# Minibinder design against an HTH hxlR-type domain-containing protein

Target, an HTH hxlR-type domain-containing protein: METDKCFLEETGMCPVEETANLIGKKWVILILRELLAGTRRFNELLRSLKEISPGVLSNRLNEMKKCGIIQRKVYAKVPLRVEYSLTEKGLDLKDTVVSMVEWWMKWK

Starting design, a 65-residue minibinder: MSEAERVRAQAEEMIRMGEQAEDEDIAFQFIEVLEDGIERADSPEIYALYRDALRRIKELYRRFQ

The predicted pose of the binder on its target:
Amino acid sequence: METDKCFLEETGMCPVEETANLIGKKWVILILRELLAGTRRFNELLRSLKEISPGVLSNRLNEMKKCGIIQRKVYAKVPLRVEYSLTEKGLDLKDTVVSMVEWWMKWK
Amino acid sequence: MSEAERVRAQAEEMIRMGEQAEDEDIAFQFIEVLEDGIERADSPEIYALYRDALRRIKELYRRFQ
């Protein structure tokens, strides 16, 4: 693709590839969509994404946290309650998700 | 796959991950899932699967203490 070639020659790494490394694993975009709708607990995400296993969800959330697009917030300590939400970096991906929706709606 | 088979497979995956975990966050995530499963279980088999898995995950969590 012409865009990929141009960026690669200028930076040594294509921004599309960098973005894909960040959000291109299965479930990441769907987790993003859920978190755009609000803060969620682990079990709420698990139930909302019906076919995902607890192990895969755990790995994806850890990866997304390491990339800085979600944050883990301790809600209470007794009993321990943990919630997930989008960071500022993560919220900036909203327009990317909207673009995916617009493309689908145009060409379906 | 029956619901019991699905629950057993998920429980086994959670136990394997708990055995290899380097921190307690995985245990907390899975405890939440397993407690909800116990509350929602609609058969003795499903209940037992969740209860056994919860016991095992809590045992693994103590190793981080």
């Amino acid at each position: 693709m012409e865009t990929d070639k141009c960026f690669l020659e200028e930076t040594g790494m294509c921004p599309v590839e960098e973005t894909a490394n960040l959000i291109g694993k299965k479930w990441v975009i769907l987790i993003l969509r859920e978190l755009l709708a609000g803060t969620r607990r682990f079990n709420e995400l698990l139930r909302s994404l019906k076919e995902i296993s607890p192990g895969v969800l755990s790995n994806r959330l850890n990866e997304m946290k390491k990339c800085g697009i979600i944050q883990r917030k301790v809600y209470a300590k007794v009993p321990l309650r943990v919630e997930y939400s989008l960071t500022e970096k993560g919220l900036d991906l909203k327009d990317t998700v909207v673009s995916m929706v617009e493309w689908w709606m145009k060409w379906k | 796959m029956s619901e019991a088979e699905r629950v057993r497979a998920q429980a086994e995956e959670m136990i394997r991950m708990g055995e290899q975990a380097e921190d307690e966050d995985i245990a907390f995530q899975f405890i939440e899932v397993l407690e909800d499963g116990i509350e929602r279980a609609d058969s003795p088999e499903i209940y037992a699967l969740y209860r056994d898995a919860l016991r095992r995950i809590k045992e693994l969590y103590r190793r981080f203490q």

The site combined the target's nonpolar Phe42, Leu46 and Pro54 with polar Asn43, Ser58 and Tyr84 and basic Arg41, Arg47 and Arg72. The binder's second helix made most of the starting contacts, while its first helix lay against target residues Ser53 to Gly55.

All structures and binding effects described here were computed and would require experiments to confirm. Each round compared a single replacement with the working design, the best sequence up to that point.

## 1. E13L

E13L, in the first helix, gave a predicted loss. Glu13 had hydrogen-bonded to target Ser53 and rested against Gly55, whereas leucine made no lasting contact. A nonpolar side chain seemed poorly suited to this spot.

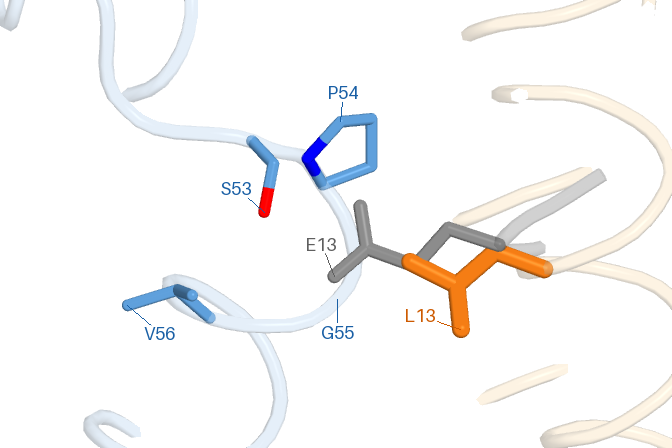
E13L near target Ser53 and Gly55, with the old side chain in gray, the new one in orange and target residues in blue. The close-ups each come from a single predicted structure, whose polar contacts are dashed; the text goes by what most predictions agree on, which may be fewer bonds.

## 2. E32R

E32R, in the second helix, was predicted to impair binding severely. Glu32 had formed a salt bridge with target Arg41, packed against Asn43 and hydrogen-bonded to its backbone. The arginine variant could not be placed reliably, plausibly because it brought a positive charge toward Arg41.

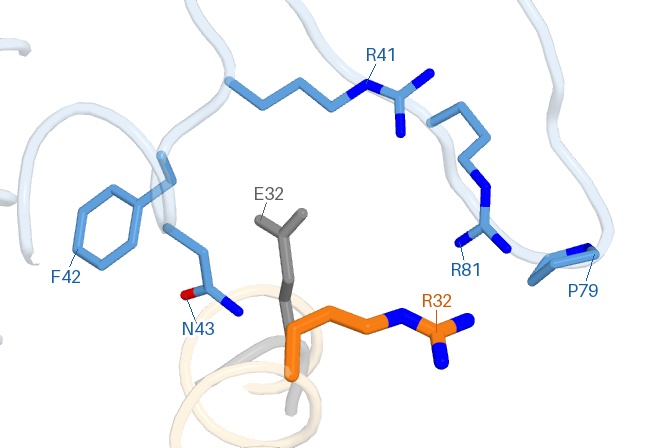
E32R beside target Arg41, Phe42 and Asn43.

## 3. Q29S

The second-helix replacement Q29S scored below the working design. Gln29 had touched target Phe42 and Ser58 and hydrogen-bonded to Ser58 and Tyr84. Serine kept only the Phe42 contact, probably being too short to reach the polar partners. Binder Glu32 also lost its bond to the target backbone.

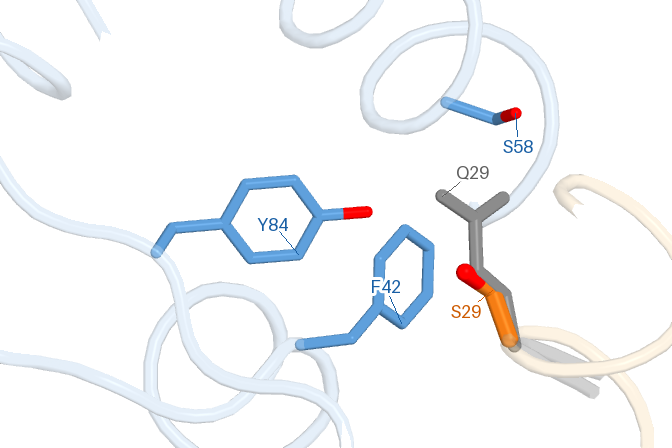
Q29S with target Phe42, Ser58 and Tyr84.

## 4. Q29V

Q29V was expected to make a weaker binder. Valine packed against target Phe42 and Val82, but its side chain could not reproduce glutamine's hydrogen bonds to Ser58 and Tyr84. Nonpolar packing alone appeared insufficient here.

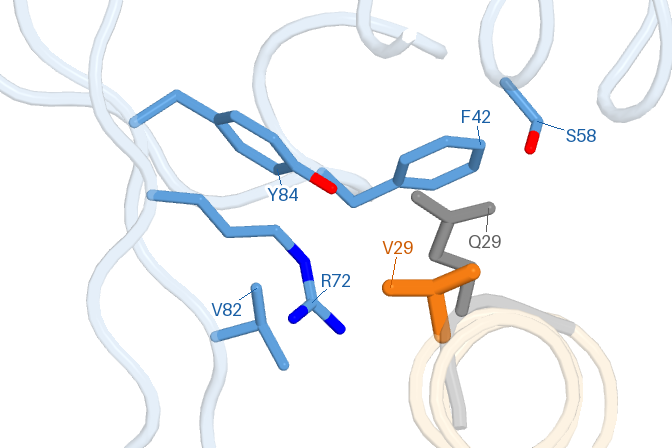
Q29V among target Phe42, Val82 and Tyr84.

## 5. E32F

A large predicted loss followed E32F. Phenylalanine offered no charge to pair with target Arg41, and no dependable binding arrangement emerged. This working design apparently could not afford to exchange glutamate's polar contacts for an aromatic ring.

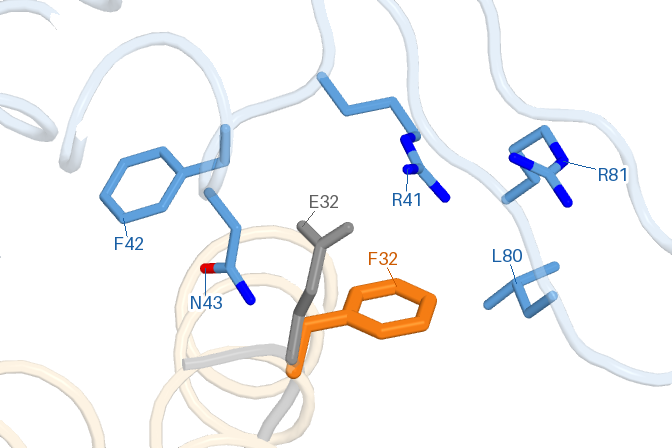
E32F near target Arg41, Phe42 and Asn43.

## 6. E32N

E32N was predicted to be damaging. Shorter than glutamate and uncharged, asparagine gave up the salt bridge to target Arg41 and only grazed Asn43. Its small, polar side chain may explain why it cost less than arginine or phenylalanine.

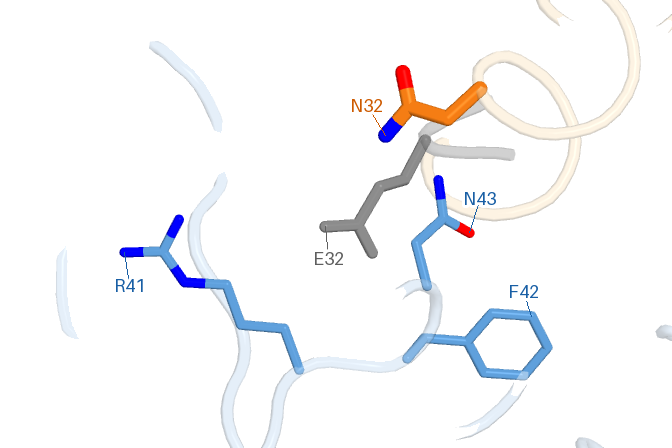
E32N alongside target Arg41 and Asn43.

## 7. E32L

E32L scored far below the working design. Leucine removed the charge that had paired with target Arg41, and the binder's placement became uncertain. The starting sequence, which seemed to depend on Glu32, remained the working design.

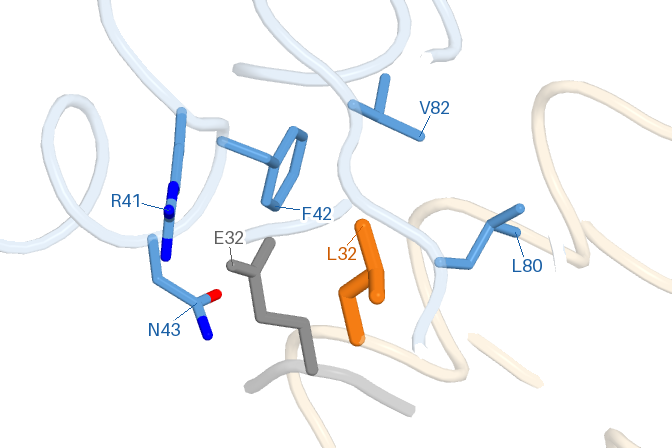
E32L with target Arg41, Phe42 and Asn43.

## 8. D25A

D25A, early in the second helix, gave a predicted gain and was carried forward. Asp25 had formed salt bridges with target Lys65 and Arg72, whereas alanine packed against Val82. Elsewhere, binder Glu32 lost its backbone bond to target Asn43, and binder Arg40 stopped packing against target Arg47.

The contacts alone did not explain the gain. Alanine favors helices and is easier to bury than aspartate, which may have outweighed the lost charge pairing.

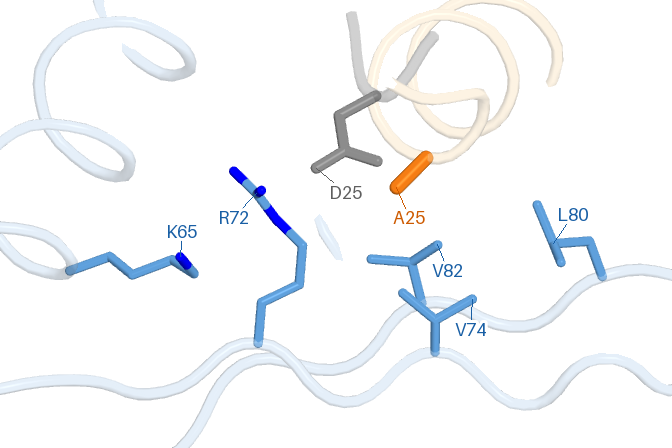
D25A near target Lys65, Arg72 and Val82.

## 9. E32L

E32L, now on the design containing Ala25, was predicted to be tolerated, but brought no gain and was not kept. Leucine lost the salt bridge to target Arg41 and scarcely reached Asn43. Binder Gln29 gained packing against target Tyr84 but lost its bond to Ser58. The contrast with round 7 suggested that D25A had made the interface less dependent on Glu32.

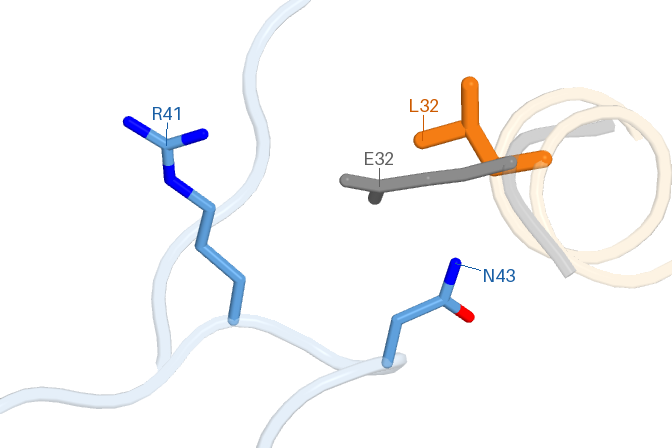
E32L beside target Arg41 and Asn43.

## 10. V33I

V33I, in the second helix, was predicted to be highly damaging. Val33 had sat against target Phe42 and Leu46, while the isoleucine variant had no reliable bound arrangement. Since isoleucine is equally nonpolar in character but a carbon larger, crowding was a likely cause.

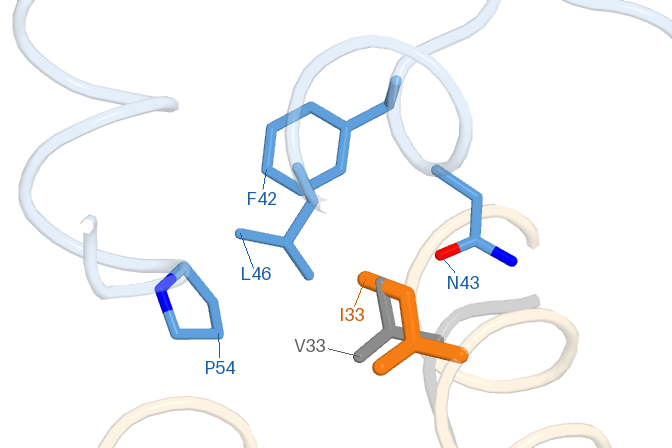
V33I with target Phe42 and Leu46.

## 11. F30D

With F30D, also in the second helix, the design was expected to be a much weaker binder. The Phe30 ring had lain against target Phe42, Pro54 and Ser58, and aspartate held none of these contacts. Placing a charge beside this largely nonpolar patch was probably costly. New hydrogen bonds from binder Glu13 to target Ser53 and the Gly55 backbone did not compensate.

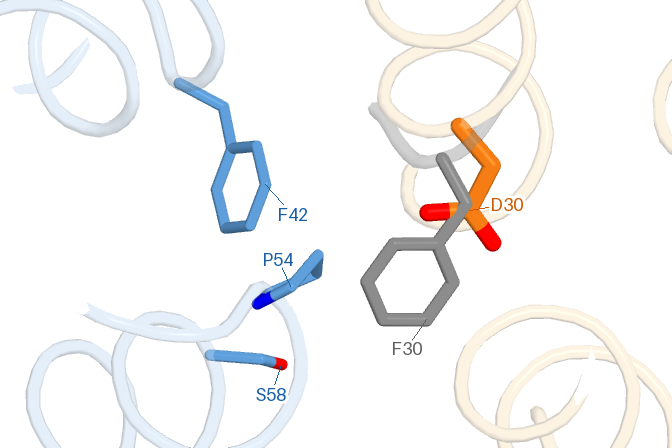
F30D near target Phe42, Pro54 and Ser58.

## 12. F28A

The second-helix replacement F28A was predicted to improve binding and joined D25A in the working design. Like phenylalanine, alanine touched target Leu80. Binder Ile31 and third-helix Tyr61 now packed against target Pro79, and Tyr61 hydrogen-bonded to the Leu80 backbone.

Removing the ring may have let this target loop settle closer. The gain came despite binder Ala25 leaving target Val82 and binder Gln29 losing its bond to target Ser58.

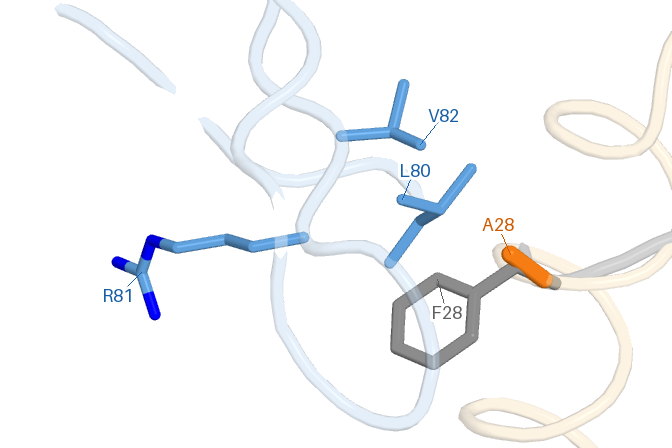
F28A beside target Leu80, Arg81 and Val82.

## 13. Q29E

Q29E scored about level with the working design and was not adopted. Glutamate preserved glutamine's contact with target Phe42 and hydrogen bond to Tyr84. It added packing against Val82 and Tyr84, though the cost of partly burying a charge may have offset this.

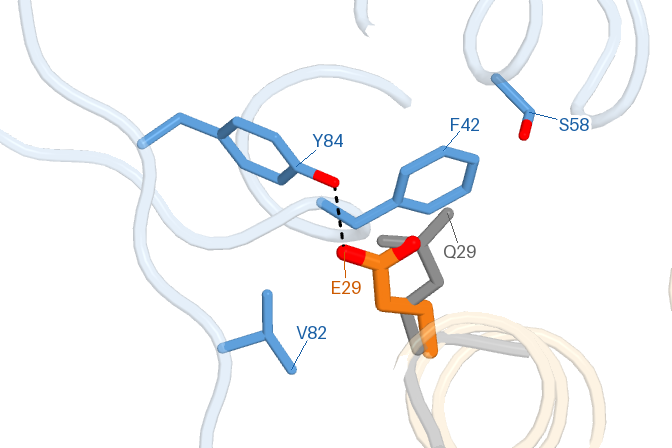
Q29E among target Phe42, Val82 and Tyr84.

## 14. Q29N

Q29N was predicted to be advantageous and was retained with D25A and F28A. Asparagine touched target Phe42 and hydrogen-bonded to Tyr84 just as glutamine had, so the contacts left the gain unexplained. Possibly the shorter side chain sacrificed less flexibility in making the same bond.

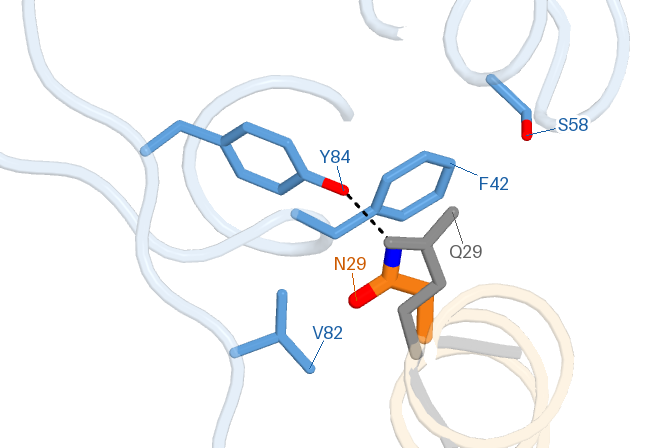
Q29N with target Phe42 and Tyr84.

## 15. V33G

V33G produced a predicted loss. Glycine only brushed target Phe42 and Leu46, where valine had packed, probably leaving a gap and loosening the helix. Binder Glu32 gained a hydrogen bond to the target's Phe42 backbone and binder Asp36 packed against target Arg47, but these did not make up the difference.

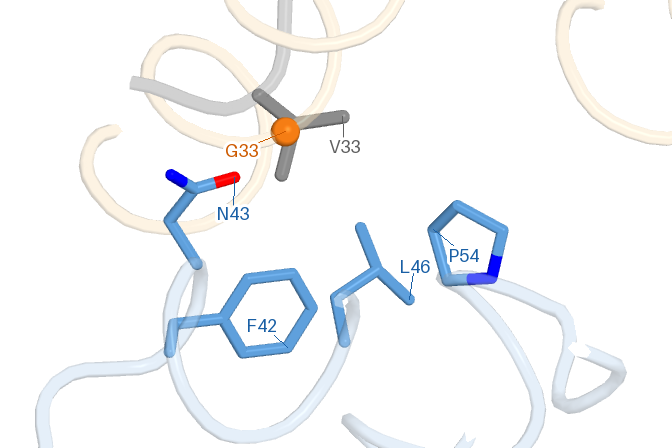
V33G near target Phe42 and Leu46.

## 16. E13K

E13K was predicted to impair binding. Glu13 had rested against target Gly55, while lysine made only glancing contact with Gly55 and Asn59. Together with round 1, this suggested a preference for an acidic side chain, perhaps because these target residues lay near the start of a helix, where negative charge is generally favorable.

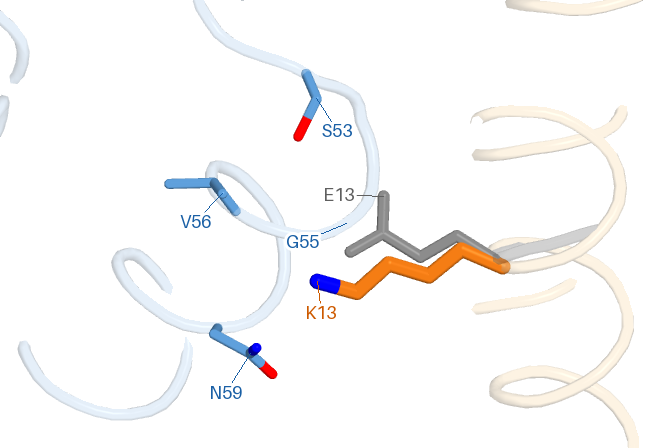
E13K alongside target Gly55 and Asn59.

## 17. F30I

F30I left predicted binding essentially unchanged and was not kept. Isoleucine did not maintain the ring's contacts with target Phe42, Pro54 and Ser58, and binder Tyr61 lost its bond to target Leu80. The first helix may have compensated: Glu13 and Met17 reached target Pro54, and Glu13 hydrogen-bonded to the Gly55 backbone. Aspartate had lost the same ring contacts in round 11, so its penalty more likely reflected charge or poor helix formation.

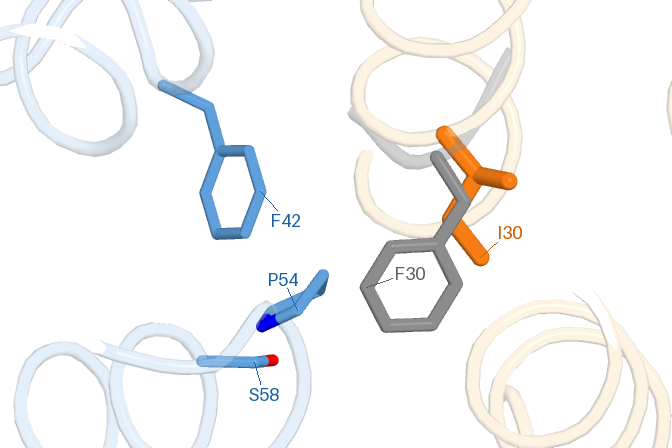
F30I with target Phe42, Pro54 and Ser58.

## Final design and target preferences

The best design combined D25A, F28A and Q29N. It scored far above the start, and its interface was predicted with confidence.

Final design: MSEAERVRAQAEEMIRMGEQAEDEAIAANFIEVLEDGIERADSPEIYALYRDALRRIKELYRRFQ

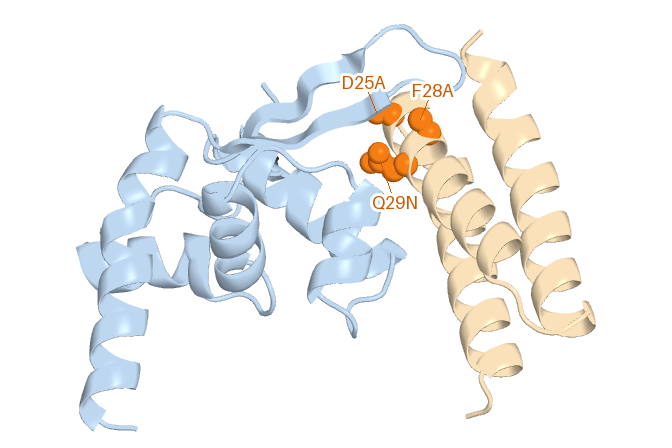
The final complex, with the target in pale blue, the binder in pale orange and side chains that differ from the start as orange spheres.

The predictions favored a nonpolar center on the binder's second helix. Valine suited position 33, against target Phe42 and Leu46, where glycine seemed too small and isoleucine too large. Position 30 accepted phenylalanine or isoleucine but not aspartate. Position 29 favored a polar side chain able to hydrogen-bond to target Tyr84, with asparagine best and serine and valine disfavored.

Around this center, the predictions preferred alanine at binder positions 25 and 28, with Ile31 and Tyr61 meeting the target loop at Pro79 and Leu80. They favored glutamate over leucine or lysine at position 13. Glutamate was also the safest choice at position 32, facing target Arg41: every replacement tried there on the starting design gave a predicted loss, and leucine was tolerated only after D25A.